# A nanobody against a Sphingomonadales DUF3489 protein

The surface covered by this nanobody combined a proline-containing loop, nonpolar helical side chains and a few charged groups. It belonged to a DUF3489 domain-containing protein from Sphingomonadales. All structures and binding effects described here were inferred by computation, and none was observed experimentally.

Target sequence: MTKASKTASESVDLKAPVPKTKRAIVVALLSRPDGASLAEIVAATDWLAHTARAALTGLKKQGHVLSSVKNDGVRRYRITGGIAQ

Starting nanobody: QVQLVESGGGSVQAGGSLRLSCAASGSTLGAYGVGWFRQAPGKEREGVAALTPVFGQTYYADSVKGRFTVSLDNAKNTVYLQMNSLKPEDTALYYCAAASLARLRENPFGNMAYWGQGTQVTVSA

Folding the sequences together gives this model.
Amino acid sequence: MTKASKTASESVDLKAPVPKTKRAIVVALLSRPDGASLAEIVAATDWLAHTARAALTGLKKQGHVLSSVKNDGVRRYRITGGIAQ
Amino acid sequence: QVQLVESGGGSVQAGGSLRLSCAASGSTLGAYGVGWFRQAPGKEREGVAALTPVFGQTYYADSVKGRFTVSLDNAKNTVYLQMNSLKPEDTALYYCAAASLARLRENPFGNMAYWGQGTQVTVSA
Repeated sequence: MTKASKTASESVDLKAPVPKTKRAIVVALLSRPDGASLAEIVAATDWLAHTARAALTGLKKQGHVLSSVKNDGVRRYRITGGIAQ
Repeated sequence: QVQLVESGGGSVQAGGSLRLSCAASGSTLGAYGVGWFRQAPGKEREGVAALTPVFGQTYYADSVKGRFTVSLDNAKNTVYLQMNSLKPEDTALYYCAAASLARLRENPFGNMAYWGQGTQVTVSA
């Protein structure tokens, strides 16, 4: 009989908590290997699209290095360098 | 604008297993928080399992830890609940739900915006 429940329940998902600010959520999304599309940023934050675009611009101005690729008409953004917030 | 459809419910004897599926359309679940809830007759709906795919975090009610596993298949845009070692008290209508990550900053089971219609799980002694 395998009793993994106690160890699994406490330590199995010791990941960073959901960030408290929407900006930090965006940084987390863009820090993933596959990044995020604008639609995903909007979905995660409940922002309007123009607010999400402004946030991307703000990250660049603050020193984050962003890249993007367009696959099948959908652009995905990713933080590839710069300061971490 | 996410539509959620649950399937996989049914009847099983205690000790058995079932796997619930929640297929999503309208948007990709990878950018949401997703959860499973259940409601037994005469009781309030309670959170069972939740997942924040972006952060790789899973959360479980104490009553199901070690027995239930939540996961997401991004390619199929489907979230699963694997239920093992089922007990009669797991009998309930099971719902899939989703919300923006921003809504879940305080509680991974709170403020769900999109709900499926539910799938019944019945566990006989």

Numbering is sequential along each chain, with no antibody scheme applied. Target residues are labelled as such, and all others are the binder's. Each variant was built on and compared with the incumbent, the best design up to that point.

## CDR2 and the CDR3 backbone contacts

F55M/T58V was expected to reduce affinity, so the starting design stayed. In CDR2, F55 had rested against target V18, P19 and A28, whereas methionine reached only the proline. A flexible chain probably covered this nonpolar patch less well than a broad ring. Position 58 remained peripheral.

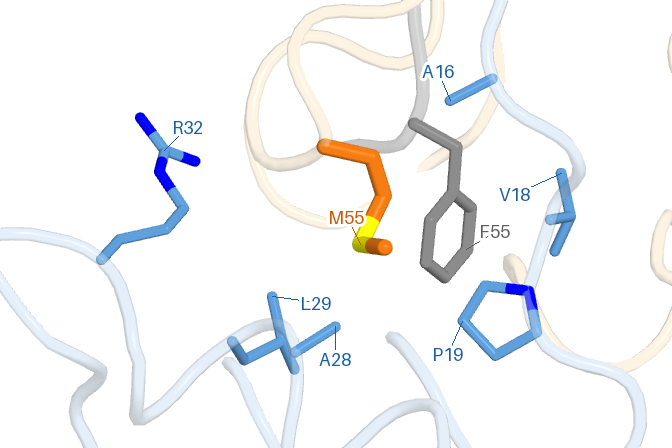
F55M near target V18, P19 and A28, with the old side chain gray, the new one orange and target residues blue, as in all close-ups. Here and below, any dashes link polar atoms that lie close in one sampled model; the text counts only contacts that most of the models share.

For L101N/R103P/R105L in CDR3, a large drop in affinity was expected. No reliable pose emerged. L101 had packed against target I25 and A44, R105 had hydrogen-bonded to the backbone of target K20, and R103 had only grazed target D46. A polar residue at 101, a lost hydrogen-bond donor or a proline-constrained loop could each have contributed.

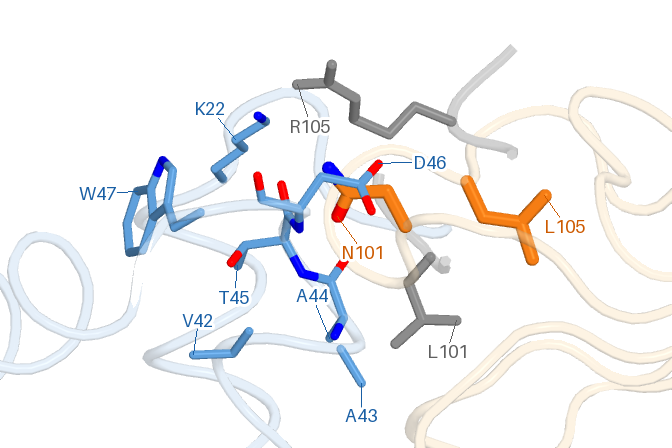
R105L and L101N, overlaid on the earlier pose, near target K22, A44 and D46.

## CDR1 and CDR2 along the helices and loop

A31V/Q57R was expected to enhance affinity and became the incumbent. In CDR1, valine kept alanine's contact with target E40 and added target L29, plausibly through its greater nonpolar bulk. R57 lacked glutamine's hydrogen bond to the backbone of target A16, although later models showed one. The pose shifted, bringing L101 onto target V18 and P108 onto target P17.

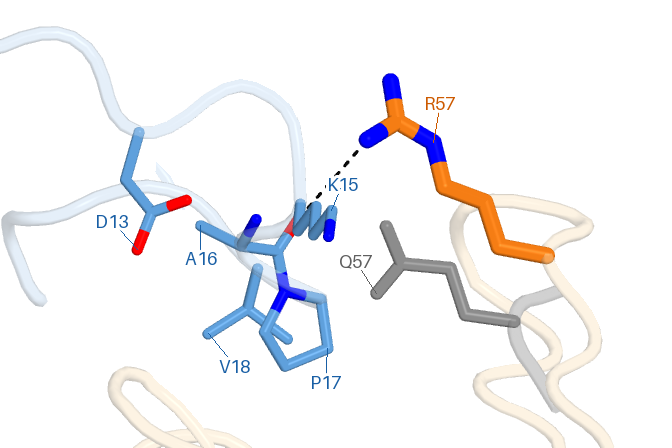
Q57R beside target A16 and P17.

The expected effect of G30M/T52W was reduced affinity. Both larger residues turned glancing contacts into packing, M30 with target R32 and W52 with target V18. However, the binder moved: F55 and L101 left target V18, and Y59 left target P17. Tryptophan may have displaced existing contacts in making its own.

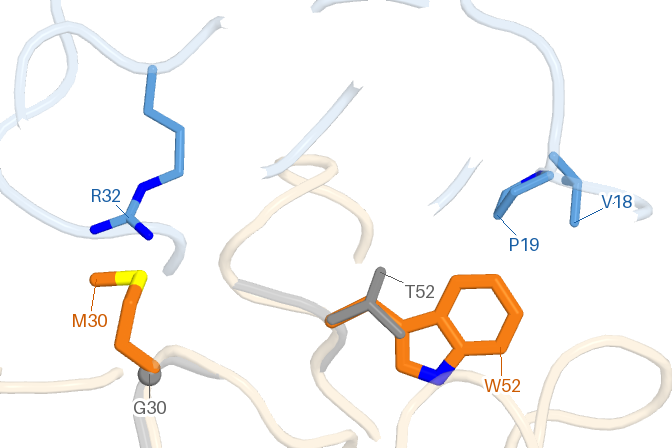
T52W and G30M near target V18 and R32, with the old binder overlaid on the new pose.

## CDR3 side chains and their neighbours

L101I/A102G/P108F was also expected to reduce affinity. Positions 101 and 102 kept their backbone hydrogen bonds with target A44, but isoleucine traded packing on that residue for target P19. Glycine, having no methyl group, lost alanine's contacts with target K22 and T45. F108 added target V18, apparently too little compensation, while S100 lost its hydrogen bond to target D46.

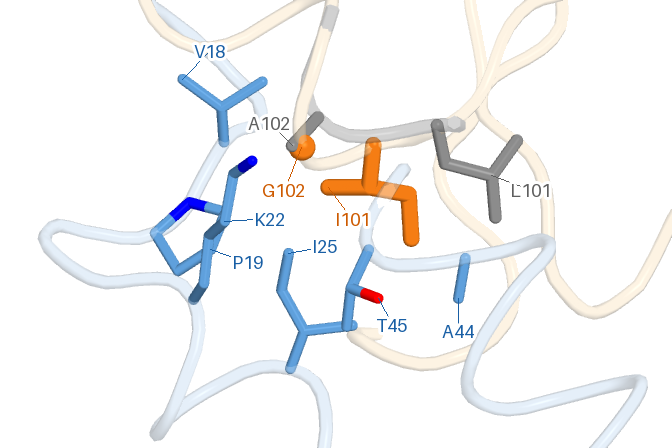
L101I and A102G among target K22, I25, A44 and T45.

With L104Y/R105W, affinity was expected to fall. Tyrosine made no lasting contact where leucine had brushed target P17 and V18. Tryptophan added packing on target I25 and hydrogen-bonded to the backbone of target P19 instead of K20. The accompanying shift cost F55, Y59 and L101 a contact each, which may have outweighed the gains.

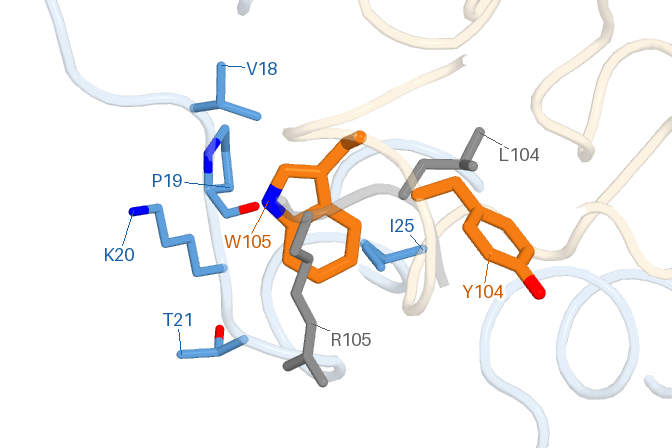
R105W and L104Y near target P19, K20 and I25, with the old binder overlaid on the new pose.

F55R/A102P was expected to reduce affinity sharply. The complex could not be modelled with confidence. Arginine brought charge to the position facing target V18, P19 and A28, and proline removed the backbone NH at a position hydrogen-bonded to target A44. Either might have been disruptive.

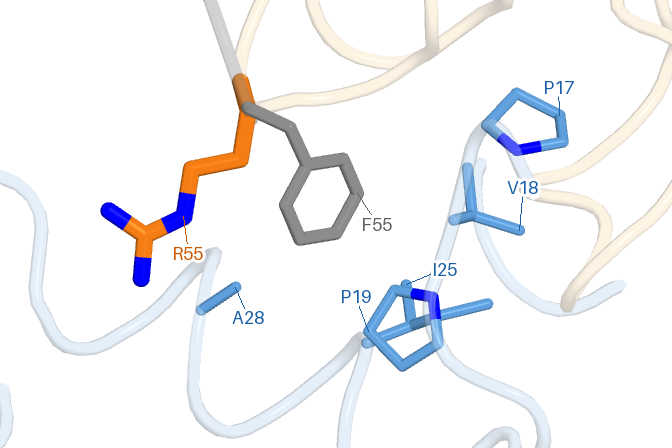
F55R, overlaid on the earlier pose, near target V18, P19 and A28.

E106R/N111G was expected to enhance affinity, and both mutations were carried forward. Position 106 still only skimmed target P17, and 111 made no stable contact, so their own contacts did not explain the gain. Nearby, L104 settled onto target P17 and V18 while R105 lost packing, suggesting an indirect effect on CDR3.

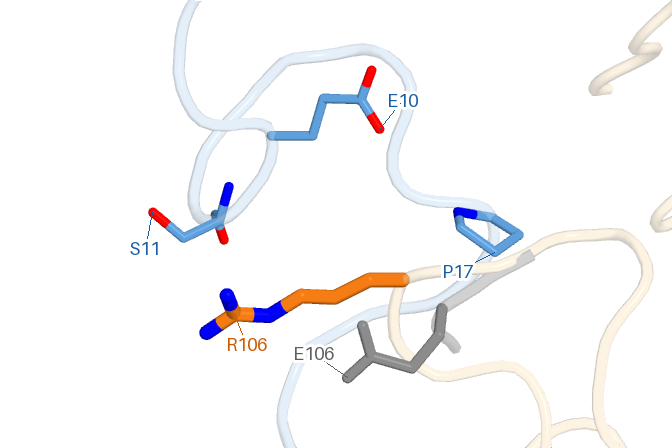
E106R near target E10, S11 and P17.

## The aromatic positions and the CDR1 edge

A large reduction in affinity was expected for Y32W/F55L/L104Y. It yielded no dependable pose. In the incumbent, Y32 lay against target A43, L104 against target P17 and V18, and F55 now spanned target V18, P19, I25 and A28. The cause could not be assigned to one mutation.

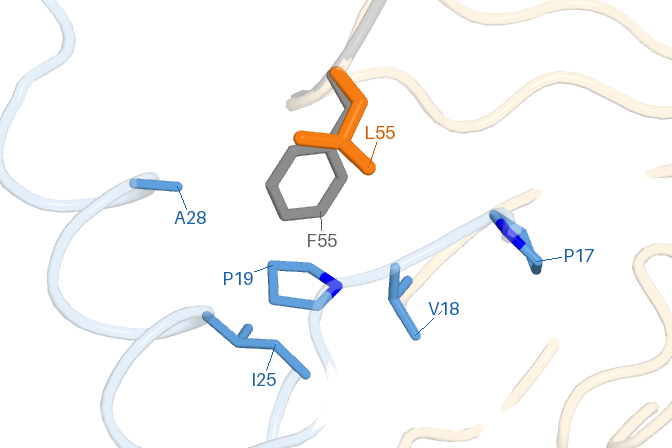
F55L, overlaid on the earlier pose, near target V18, P19, I25 and A28.

G30Q/F55L/R105G, too, was expected to reduce affinity greatly. Glutamine gained a hydrogen bond to target R32, but glycine lost arginine's bond to the backbone of target K20. In the shifted pose, L55 packed only on target P17 and V18, abandoning the helix. Leucine seemed unable to bridge loop and helix as phenylalanine had.

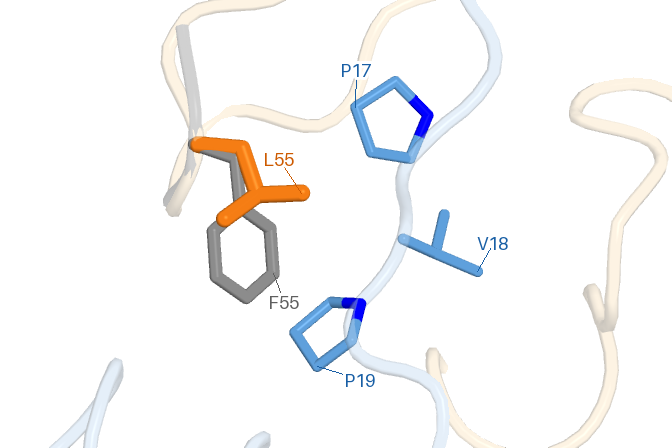
F55L by target P17, V18 and P19, with the old binder overlaid on the new pose.

Enhanced affinity was expected from G30S/Y32W/V34I, which took over as incumbent. The serine hydroxyl hydrogen-bonded to target R32, tryptophan retained tyrosine's packing on target A43, and position 34 stayed out of contact. S100 gained a hydrogen bond to the backbone of target A43, and R103 formed a salt bridge with target D46. These polar links plausibly helped, and Y32W was evidently tolerable in this combination.

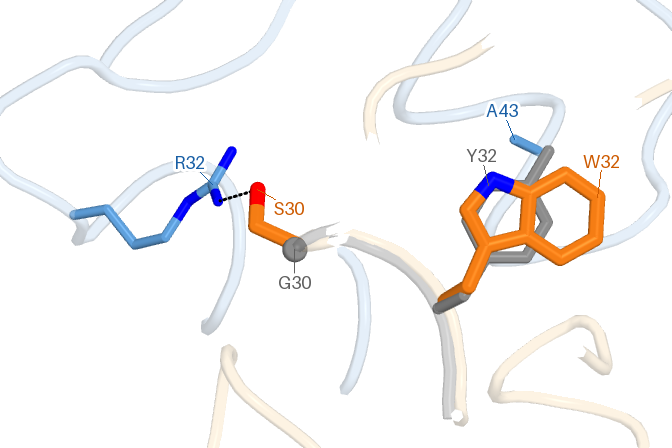
Y32W and G30S with target A43 and R32.

W32Y/V54L/P108V was expected to bring a steep reduction in affinity. Tyrosine still met target A43, and L54 added target R32 to valine's contacts with target A28 and L29. Yet V108 largely withdrew from target P17, and the pose moved. T28 and R57 lost hydrogen bonds to target E40 and A16, respectively, and F55 left target I25. The longer leucine may have disturbed a close fit.

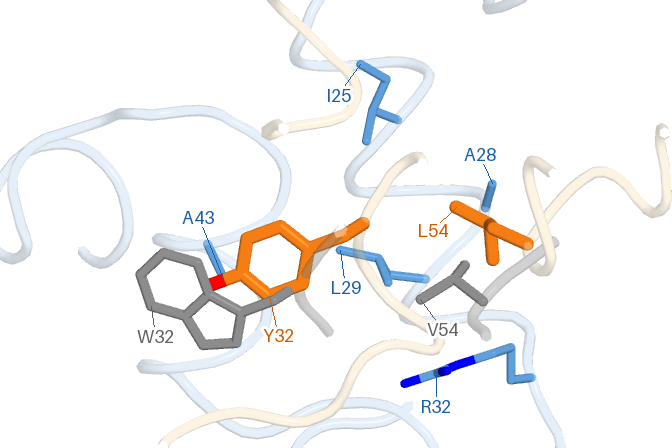
V54L and W32Y near target A28, L29, R32 and A43.

## Packing and polar contacts across the site

For L101A/P108M, the expectation was greatly reduced affinity. Alanine preserved the backbone hydrogen bond with target A44 but lost all of leucine's packing on target V18, I25 and A44. Methionine gave up proline's contact with target P17. Backbone pairing apparently needed nonpolar packing around it.

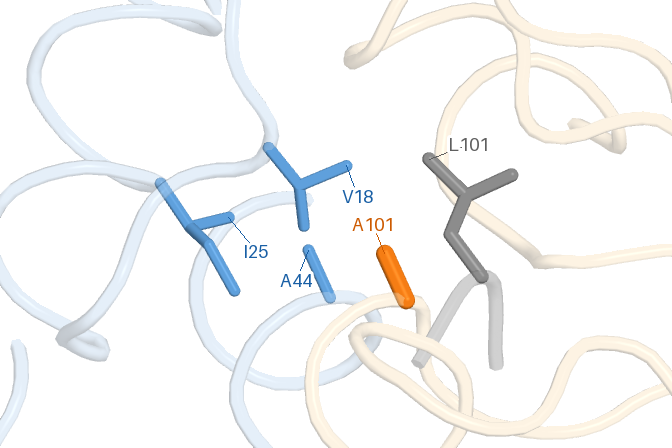
L101A facing target V18, I25 and A44.

S30D/Y59E/R105L was expected to reduce affinity substantially. Aspartate turned the hydrogen bond with target R32 into a salt bridge, but sat close to the like-charged target E40. Glutamate lost both Y59's packing on target P17 and its hydrogen bond to the backbone of target K15. L105 gained packing on target K20, T21 and I25, seemingly not enough to offset these costs.

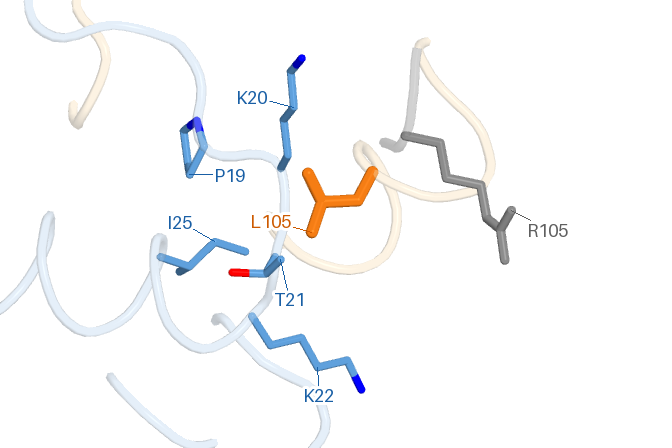
R105L near target K20, T21 and I25, with the old binder overlaid on the new pose.

Reduced affinity was expected for S27T/T28S/F55W. Position 27 remained marginal, and S28 lost threonine's hydrogen bond to target E40. Tryptophan packed only on target P19, suggesting that a larger ring fitted the patch poorly. As the pose changed, R57 gained a salt bridge with target D13, but it and Y59 lost their hydrogen bonds to the target backbone.

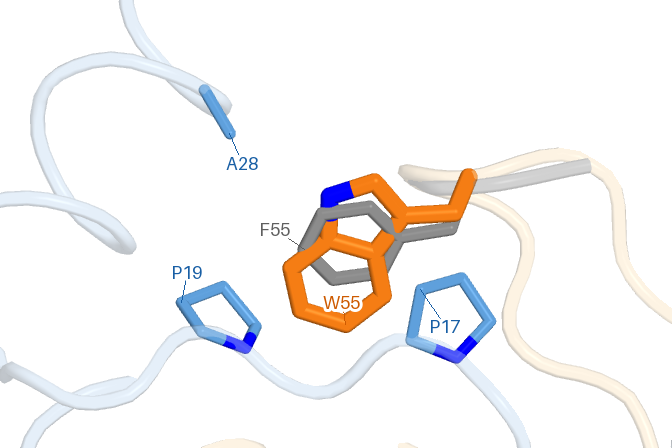
F55W near target P17, P19 and A28, with the old binder overlaid on the new pose.

V31R/Y59W was expected to reduce affinity markedly. No credible pose was obtained. Arginine replaced a compact residue packed against target L29 and E40, while tryptophan removed a tyrosine that held target K15 and P17. Both may have been too bulky.

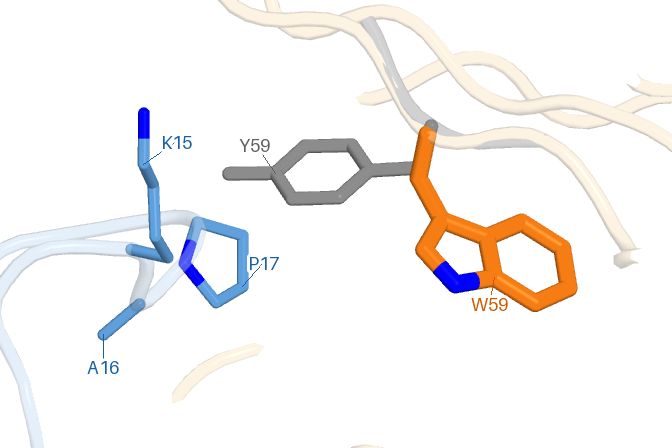
Y59W, overlaid on the earlier pose, beside target K15, A16 and P17.

## What the target asked of a binder

The best design carried G30S/A31V/Y32W/V34I/Q57R/E106R/N111G. It had a confidently modelled interface and was expected to bind far more strongly than the starting nanobody.

Final nanobody: QVQLVESGGGSVQAGGSLRLSCAASGSTLSVWGIGWFRQAPGKEREGVAALTPVFGRTYYADSVKGRFTVSLDNAKNTVYLQMNSLKPEDTALYYCAAASLARLRRNPFGGMAYWGQGTQVTVSA

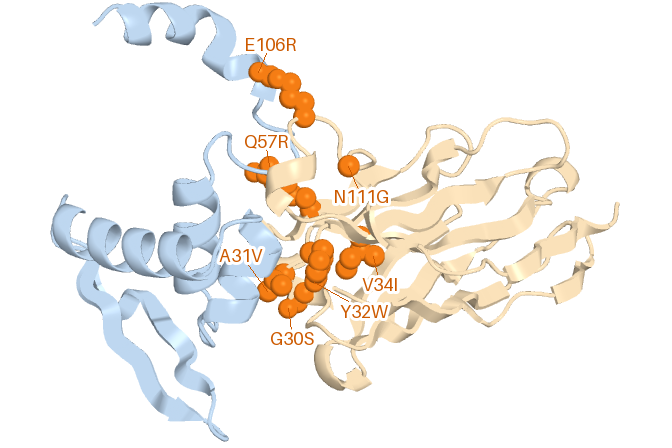
The final complex, with the target pale blue, the binder pale orange and side chains differing from the start as orange spheres.

Mutations always came in groups, so preferences at single positions remain inferences. The predictions favored a well-fitted nonpolar core: phenylalanine at 55 across target V18, P19, I25 and A28, and leucine at 101 followed by alanine at 102, both pairing their backbones with target A44. Compact valines at 31 and 54 suited target L29, while Y59, L104 and P108 covered target P17.

Around that core, the predictions favored small hydroxyl side chains, T28 for target E40 and S30 for target R32, together with W32 on target A43 and R103 opposite target D46. R57 and Y59 supplied hydrogen bonds to the target loop's backbone.

Every variant replacing F55, Y59, L101, A102, R105 or P108 was expected to reduce affinity, although final contacts did not explain the case of R105. The predictions also argued against proline at 102 or 103, an acidic residue near target E40, and added bulk that won one contact while pulling others apart.